# Designing a nanobody against bacterial YjdM

The surface that the nanobody covers on the bacterial protein YjdM consists mainly of strands and their adjoining loops, with a helix contributing at one side. It mixes hydrophobic side chains, lysines and exposed backbone groups.

Target sequence: MSTLPPCPKCHSEFTYEDGGVYICPECAHEWSTQAAAPAETAERVYRDSAGNVLQDGDTVTVIKDLKLKGSAGVIKMGTKVKNIRLVDSDHDIDCKIDGLGAMSLKSEFVKKV

Starting nanobody: QVQLQESGGGLVQAGGSLRLSCAASRSIDGVEEMNWYRQPPGMQRELVATINSDGITVYADSVKGRFTISRDRARNTVYLQMNSLKPEDTGVYYCNALVRLVDDDSSVGYWGQGTQVTVSS

Here is the predicted structure of the unmutated complex.
Amino acid sequence: MSTLPPCPKCHSEFTYEDGGVYICPECAHEWSTQAAAPAETAERVYRDSAGNVLQDGDTVTVIKDLKLKGSAGVIKMGTKVKNIRLVDSDHDIDCKIDGLGAMSLKSEFVKKV
Amino acid sequence: QVQLQESGGGLVQAGGSLRLSCAASRSIDGVEEMNWYRQPPGMQRELVATINSDGITVYADSVKGRFTISRDRARNTVYLQMNSLKPEDTGVYYCNALVRLVDDDSSVGYWGQGTQVTVSS
Repeated sequence: MSTLPPCPKCHSEFTYEDGGVYICPECAHEWSTQAAAPAETAERVYRDSAGNVLQDGDTVTVIKDLKLKGSAGVIKMGTKVKNIRLVDSDHDIDCKIDGLGAMSLKSEFVKKV
Repeated sequence: QVQLQESGGGLVQAGGSLRLSCAASRSIDGVEEMNWYRQPPGMQRELVATINSDGITVYADSVKGRFTISRDRARNTVYLQMNSLKPEDTGVYYCNALVRLVDDDSSVGYWGQGTQVTVSS
């Protein structure tokens, strides 16, 4: 018996792995060793600067002054950011900050309230 | 603080042209790159064009040869010239600026409110 998962389509136990995918030789079904759980269940886990798990709709605060180059100003420590949206991008959080508008921030710069 | 304001969207027939503008409210000297994104109806937002601080441009394959990103440093404005428009170019177009931090290798993203582009067949 294989130590690999059985085929989700035909339940064959003869499945094998090739190049990051599982393959069933019985029905030719292929599925990924990642994202085999479809994207609806494979959500990325986002953590704040203190390791707390973040969720859509959370309120966070900025943990340090974010000094911007080129005289673009500073985002002050303690700035409250409500109703965050977690995104799969180079910046973890899309949000809207009163007085600043729509922004993207990394989760390492915030702490969950 | 940097605020971005898009303009120039509208309704245009296929084969037509539009020029989008993205005006920054303050100097963009610290801007690592300026981007145009678009969100087609019912789809996720996608990158369309990038111009970095050195003036190097990158385009999505779907718009190469038709769209041109450019920058006017004196006006703190970025443009997207869109030629030979197709119905699939329909969507909300967003301006985005990545501003580097002084004491960190990271950046902060600023977004405009978006401007609607509709291309009729």

Numbering is sequential along each chain and follows no antibody scheme. All structures and binding effects here are predictions, not experimental findings.

The starting binder works mostly through CDR3, while framework R45 forms a salt bridge with target D94 and W111 hydrogen-bonds to target A102 and S104. Each round mutates the baseline, the best design so far. Mutations always refer to the binder.

## Round 1: L101I and S107T

In CDR3, L101 rests against target L66, L68 and F109, and S107 hydrogen-bonds to target H91. Mutating both likely favors complex formation, and the variant becomes the baseline.

I101 retains target L66 and F109 but leaves L68, while T107 keeps the hydrogen bonds. The contacts do not explain the gain, though these β-branched residues may steady the loop.

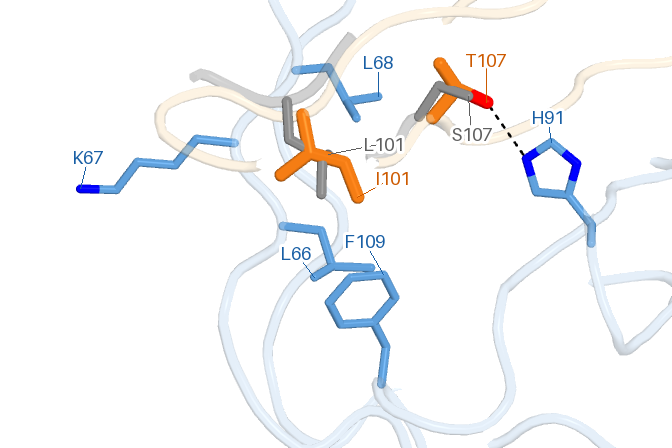
L101I and S107T near target L66, H91 and F109, with old side chains gray, new ones orange and target residues blue. These views use one predicted model apiece and draw its polar contacts as dashes; some don't hold up in repeat predictions, and the text doesn't count them.

## Round 2: R26L and G109Y

CDR1's R26 hydrogen-bonds to the backbone of target S71, and CDR3's G109 pairs backbone to backbone with target S104. For this variant, predicted affinity rises sharply, so both mutations carry forward.

L26 makes no lasting contact. Y109 preserves the backbone bond and lays its ring against target H91 and S104. Filling space that glycine leaves empty plausibly helps, but neither mutation is tested alone.

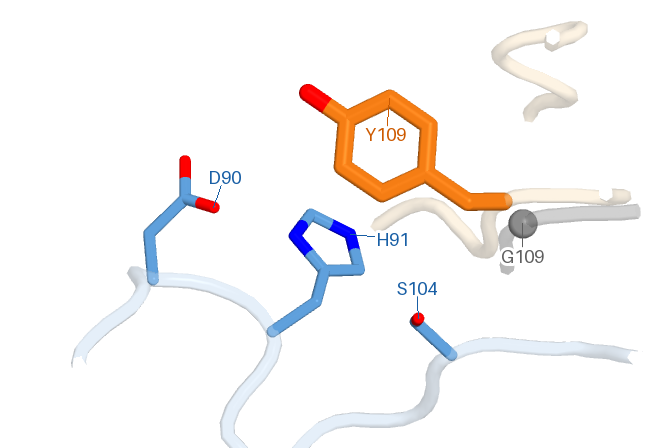
G109Y beside target D90, H91 and S104.

## Round 3: V99I and Y110S

In CDR3, V99 starts out against target L68, a contact it loses in round 1. Y110 touches target L68, L100 and M103 and hydrogen-bonds to the A72 backbone. Modelled target engagement improves, giving a new baseline.

I99 reaches target L68, K69 and A72, while S110 only grazes the surface. Binder Q3 and L26 now meet target A72, and S27 bonds to the G70 backbone. Removing the tyrosine may let these residues settle closer.

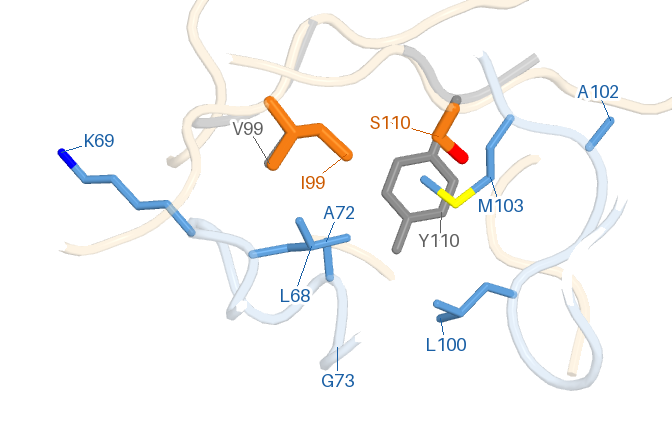
V99I and Y110S near target L68, K69, A72 and M103.

## Round 4: V102Q and D104H

CDR3's V102 bonds to the backbone of target K67 and lies against K67 and K69. D104 forms a salt bridge with target K64 and touches F109. The mutations likely leave complex formation unaffected, so the baseline stands.

Q102 reproduces valine's contacts, and H104 rests on target K64 and F109. The salt bridge appears dispensable, as exposed ones often are.

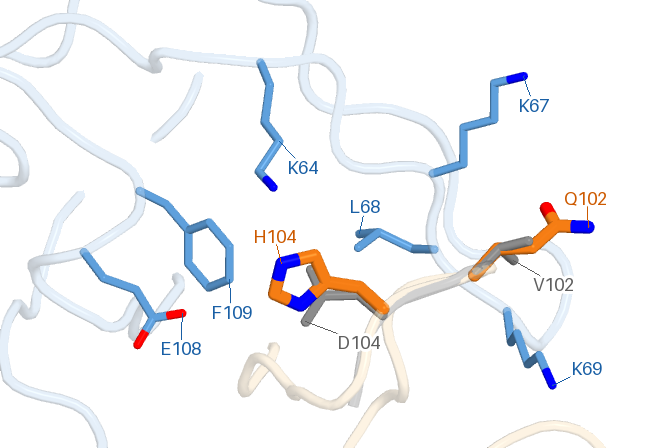
V102Q and D104H near target K64, K67, K69 and F109.

## Round 5: G30Q and V102W

CDR1's G30 brushes target K69 and G70, while V102 lies along K67 and K69. Predicted affinity stays level, and neither mutation is kept.

Q30 touches target G70, and W102 makes the same contacts as valine. Position 102 probably tolerates such different sizes because its hydrogen bond uses the backbone.

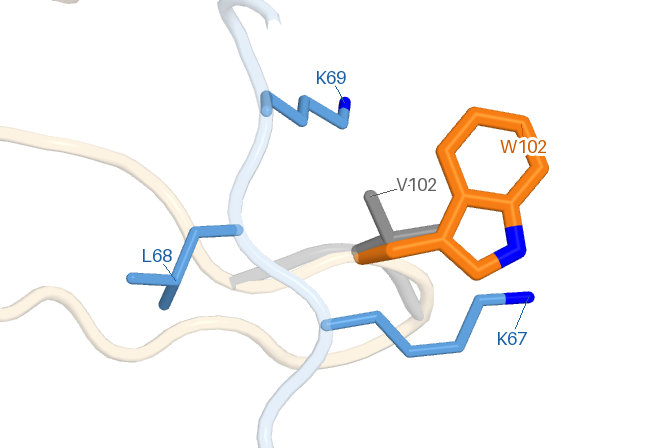
V102W beside target K67, L68 and K69.

## Round 6: L26Y and T107I

L26 sits on target A72, and T107 hydrogen-bonds to target H91 through both backbone and side chain. Computed engagement is greatly reduced, and the variant is dropped.

Y26 still touches target A72, but binder Q3 and S27 lose their bonds to the target backbone. I107 has no hydroxyl and keeps only its backbone bond. Either disruption could be responsible.

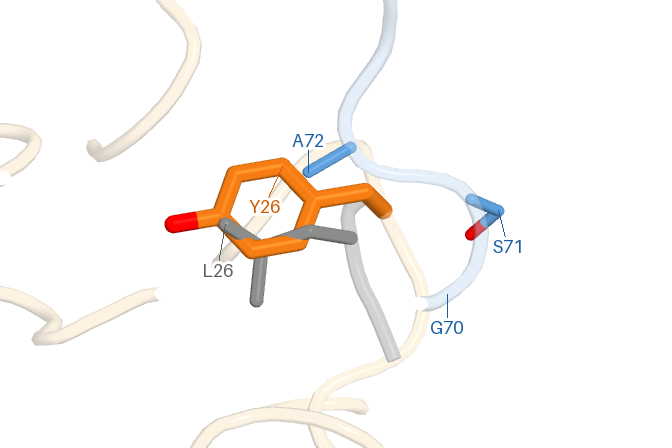
L26Y beside target G70, S71 and A72.

## Round 7: T107L and V108F

T107 bonds to target H91, and its neighbor V108 nestles among target L68, M103 and L105. These mutations likely disfavor complex formation strongly and are discarded.

No reliable binding arrangement emerges, so the new contacts are unknown. Leucine removes the hydroxyl, and phenylalanine may overfill a site suited to valine.

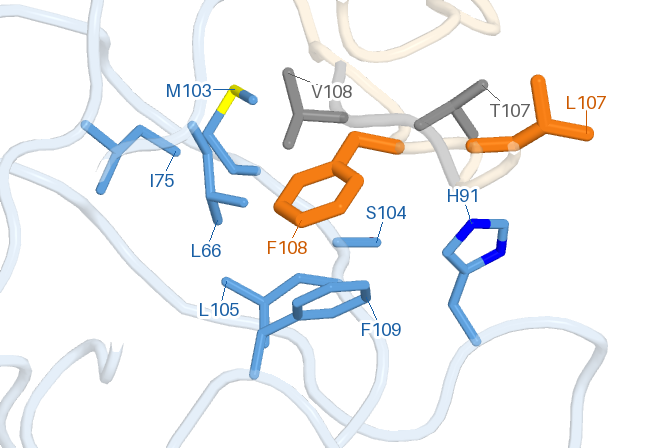
T107L and V108F near target H91, M103 and L105.

## Round 8: I99L and D104N

I99 contacts target L68, K69 and A72, while D104 pairs with target K64 and touches F109. Predicted affinity falls, so the baseline holds.

L99 only skims target L68 and A72, and binder S27 loses target G70. N104 keeps F109 but gives up the salt bridge. Since round 4 tolerates that loss, leucine's different branching is the likelier cause.

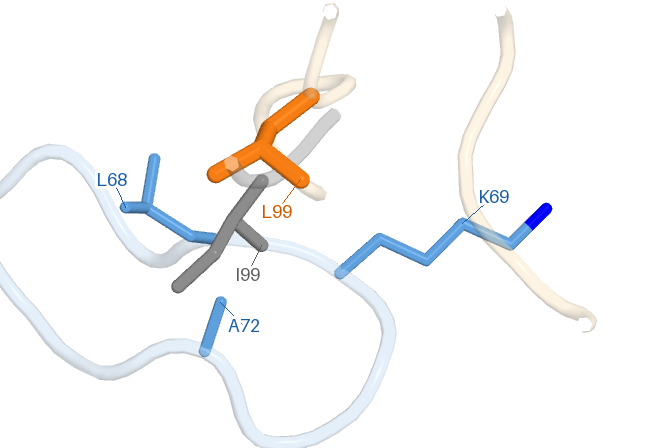
I99L beside target L68, K69 and A72.

## Round 9: L98I and S110T

Both CDR3 residues make only glancing contact, L98 with target H91 and S110 with target L100, A102 and M103. Modelled engagement drops steeply, and the pair is rejected.

I98 has no stable contact, and T110 remains marginal. Elsewhere, binder S27 loses target G70 and I99 loses target K69. Branching near the backbone may distort the base of CDR3 and displace neighboring residues.

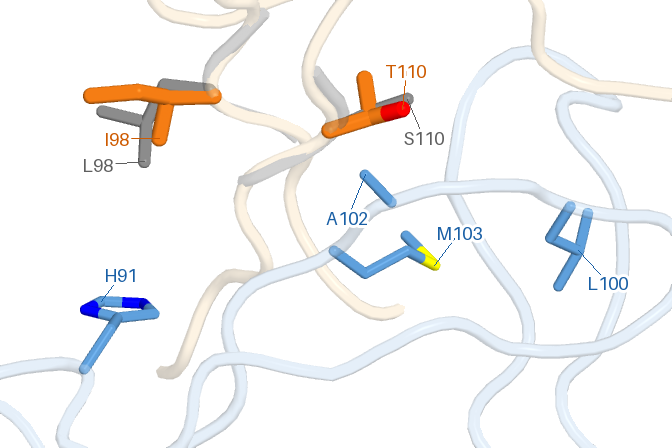
L98I and S110T near target H91, L100, A102 and M103.

## Round 10: D104L and Y109H

D104 contacts target K64 and F109, and Y109 lies against target H91 and S104. The mutations likely favor complex formation, and this variant takes over as the baseline.

L104 forgoes the salt bridge and puts a hydrophobic side chain against target F109. H109 keeps tyrosine's contacts and adds a hydrogen bond to target D90. Both suit their partners chemically, so either may contribute.

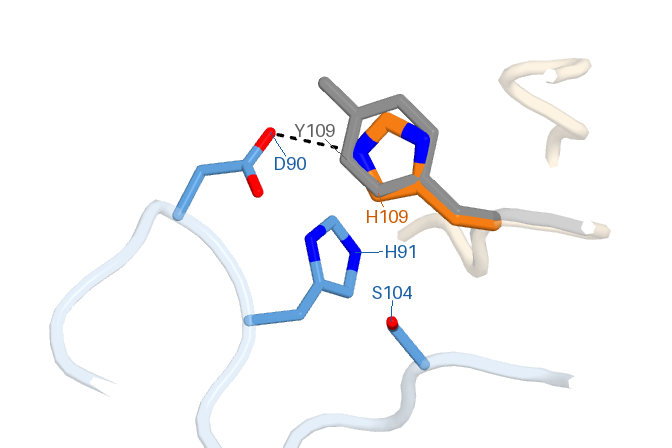
Y109H beside target D90, H91 and S104.

## Round 11: V31I and R100K

CDR1's V31 grazes target K69 and G70, and CDR3's R100 bonds to the K69 backbone. Predicted affinity declines, and the baseline is retained.

I31 makes no persistent contact, while K100 keeps the bond and leans on target K69. Binder Q1 and V2 gain hydrogen bonds as Q3 and S27 lose theirs. This rearrangement may be a poor trade, though its origin is unclear.

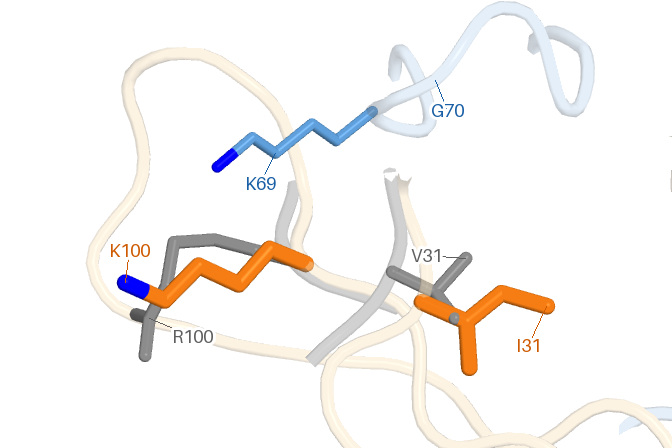
V31I and R100K near target K69 and G70.

## Round 12: L26G and G30N

In CDR1, L26 rests on target A72, and G30 lightly meets target K69 and G70. Computed engagement is much weaker, so neither mutation stays.

The variant has no dependable predicted placement. Position 30 accepts glutamine in round 5, which casts more suspicion on G26: glycine removes the packing side chain and may loosen the loop.

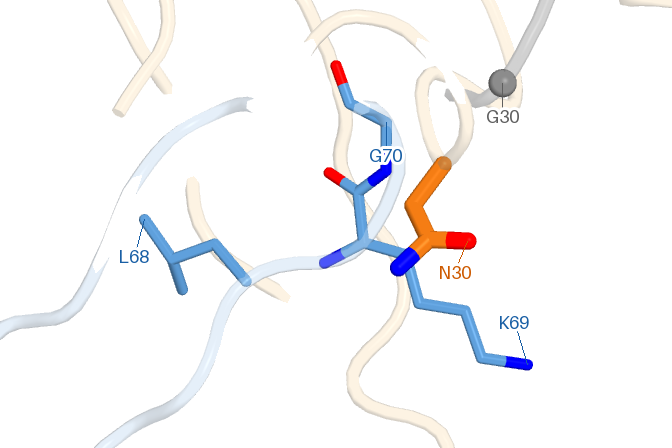
G30N near target L68, K69 and G70, with the variant laid onto the earlier design's pose.

## Round 13: V31S and I101Q

V31 lies at the fringe of target K69 and G70, while I101 presses against target L66 and F109. The pair likely disfavors complex formation heavily and is set aside.

The binder's position is too uncertain to assign contacts. A polar amide on this hydrophobic patch is a plausible cause, although V31S could also unsettle CDR1.

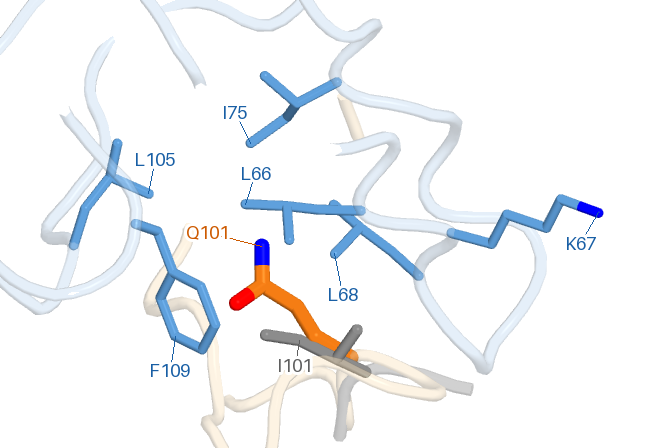
I101Q near target L66, L68 and F109, with the variant laid onto the earlier design's pose.

## Round 14: S106T and H109N

CDR3's S106 touches target F109, and H109 engages target D90, H91 and S104. Predicted affinity falls sharply, leaving the baseline in place.

The binder shifts on the target. T106 only brushes target K106, and N109 loses its hydrogen bonds, skimming target A102, M103 and S104. Binder Q3 and S27 also lose their bonds. The ring at 109 may help fix the orientation, but T106 could share responsibility.

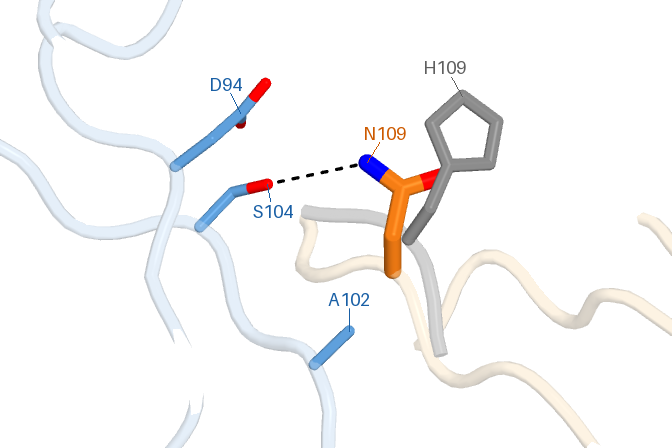
H109N near target D94, A102 and S104, with the old binder laid onto the new pose.

## Round 15: L26R and V102T

L26 contacts target A72, and V102 runs along target K67 and K69. Modelled engagement is far lower, and the variant is not kept.

T102 adds a bond to the target K67 backbone but leaves K69. R26 scarcely reaches target S71 and A72, and binder Q3 and S27 lose their bonds. Given the tolerance at 102, restoring arginine is the stronger suspect, consistent with round 2.

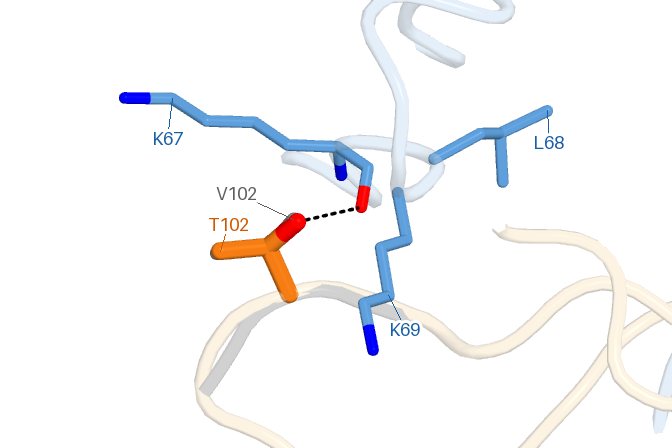
V102T beside target K67, L68 and K69.

## Round 16: V108F and S110F

V108 sits among target L68, M103 and L105, and S110 grazes target A102 and M103. The mutations likely disfavor complex formation strongly, so the baseline remains.

F108 additionally reaches target L66, I75 and F109, and F110 lies on L68 and M103. Yet binder Q3 and S27 lose their hold on the target backbone. The rings may wedge that edge open, so more contact need not mean a better fit.

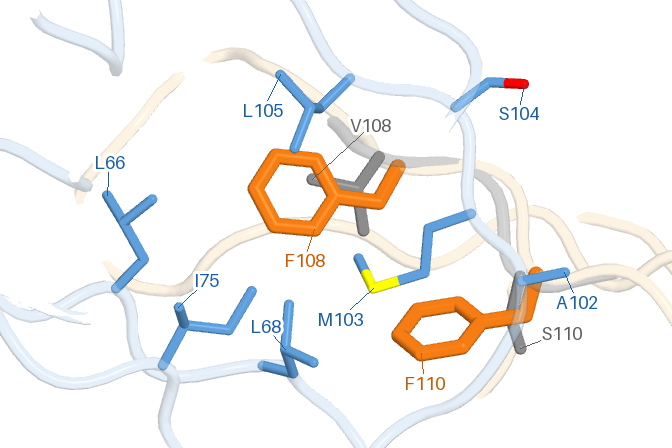
V108F and S110F near target L66, L68, I75, M103 and L105.

## What the predictions favor

The best design comes from round 10. It carries R26L, V99I, L101I, D104L, S107T, G109H and Y110S, and is predicted, with a confidently modelled interface, to bind far better than the starting nanobody.

Final nanobody: QVQLQESGGGLVQAGGSLRLSCAASLSIDGVEEMNWYRQPPGMQRELVATINSDGITVYADSVKGRFTISRDRARNTVYLQMNSLKPEDTGVYYCNALIRIVDLDSTVHSWGQGTQVTVSS

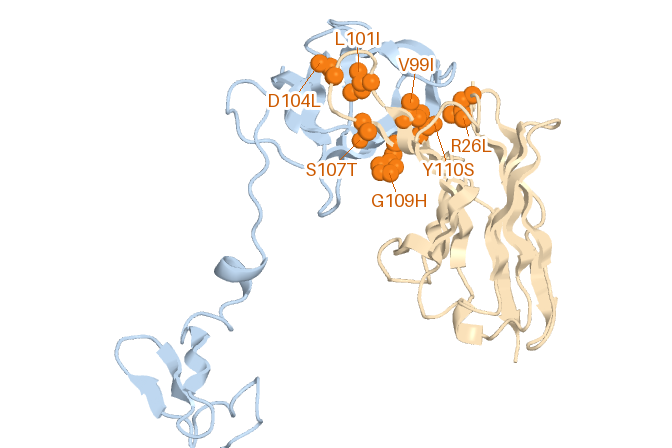
The final complex, with the target pale blue, the binder pale orange and side chains that differ from the start as orange spheres.

Because mutations come in pairs, individual preferences remain inferences. The predictions favor aliphatic side chains on the target's hydrophobic patch: I99 on L68 and A72, I101 on L66 and F109, L104 on F109, and V108 among L68, M103 and L105. Near target H91, they favor a hydroxyl at binder 107 and a ring at 109, where histidine also reaches target D90.

Backbone bonds from binder 100, 102, 109 and 111 support this core, along with the salt bridge from R45 to target D94. Leucine at 26 and a small serine at 110 accompany the bonds from Q3 and S27 to target A72 and G70, bonds often lost in poorer variants.

Position 102 accepts varied side chains, and the salt bridge to target K64 seems optional. The predictions argue against a polar residue at 101, bulky rings at 108 and 110, losing the hydroxyl at 107, and even conservative swaps around the base of CDR3 that pull CDR1 off the target.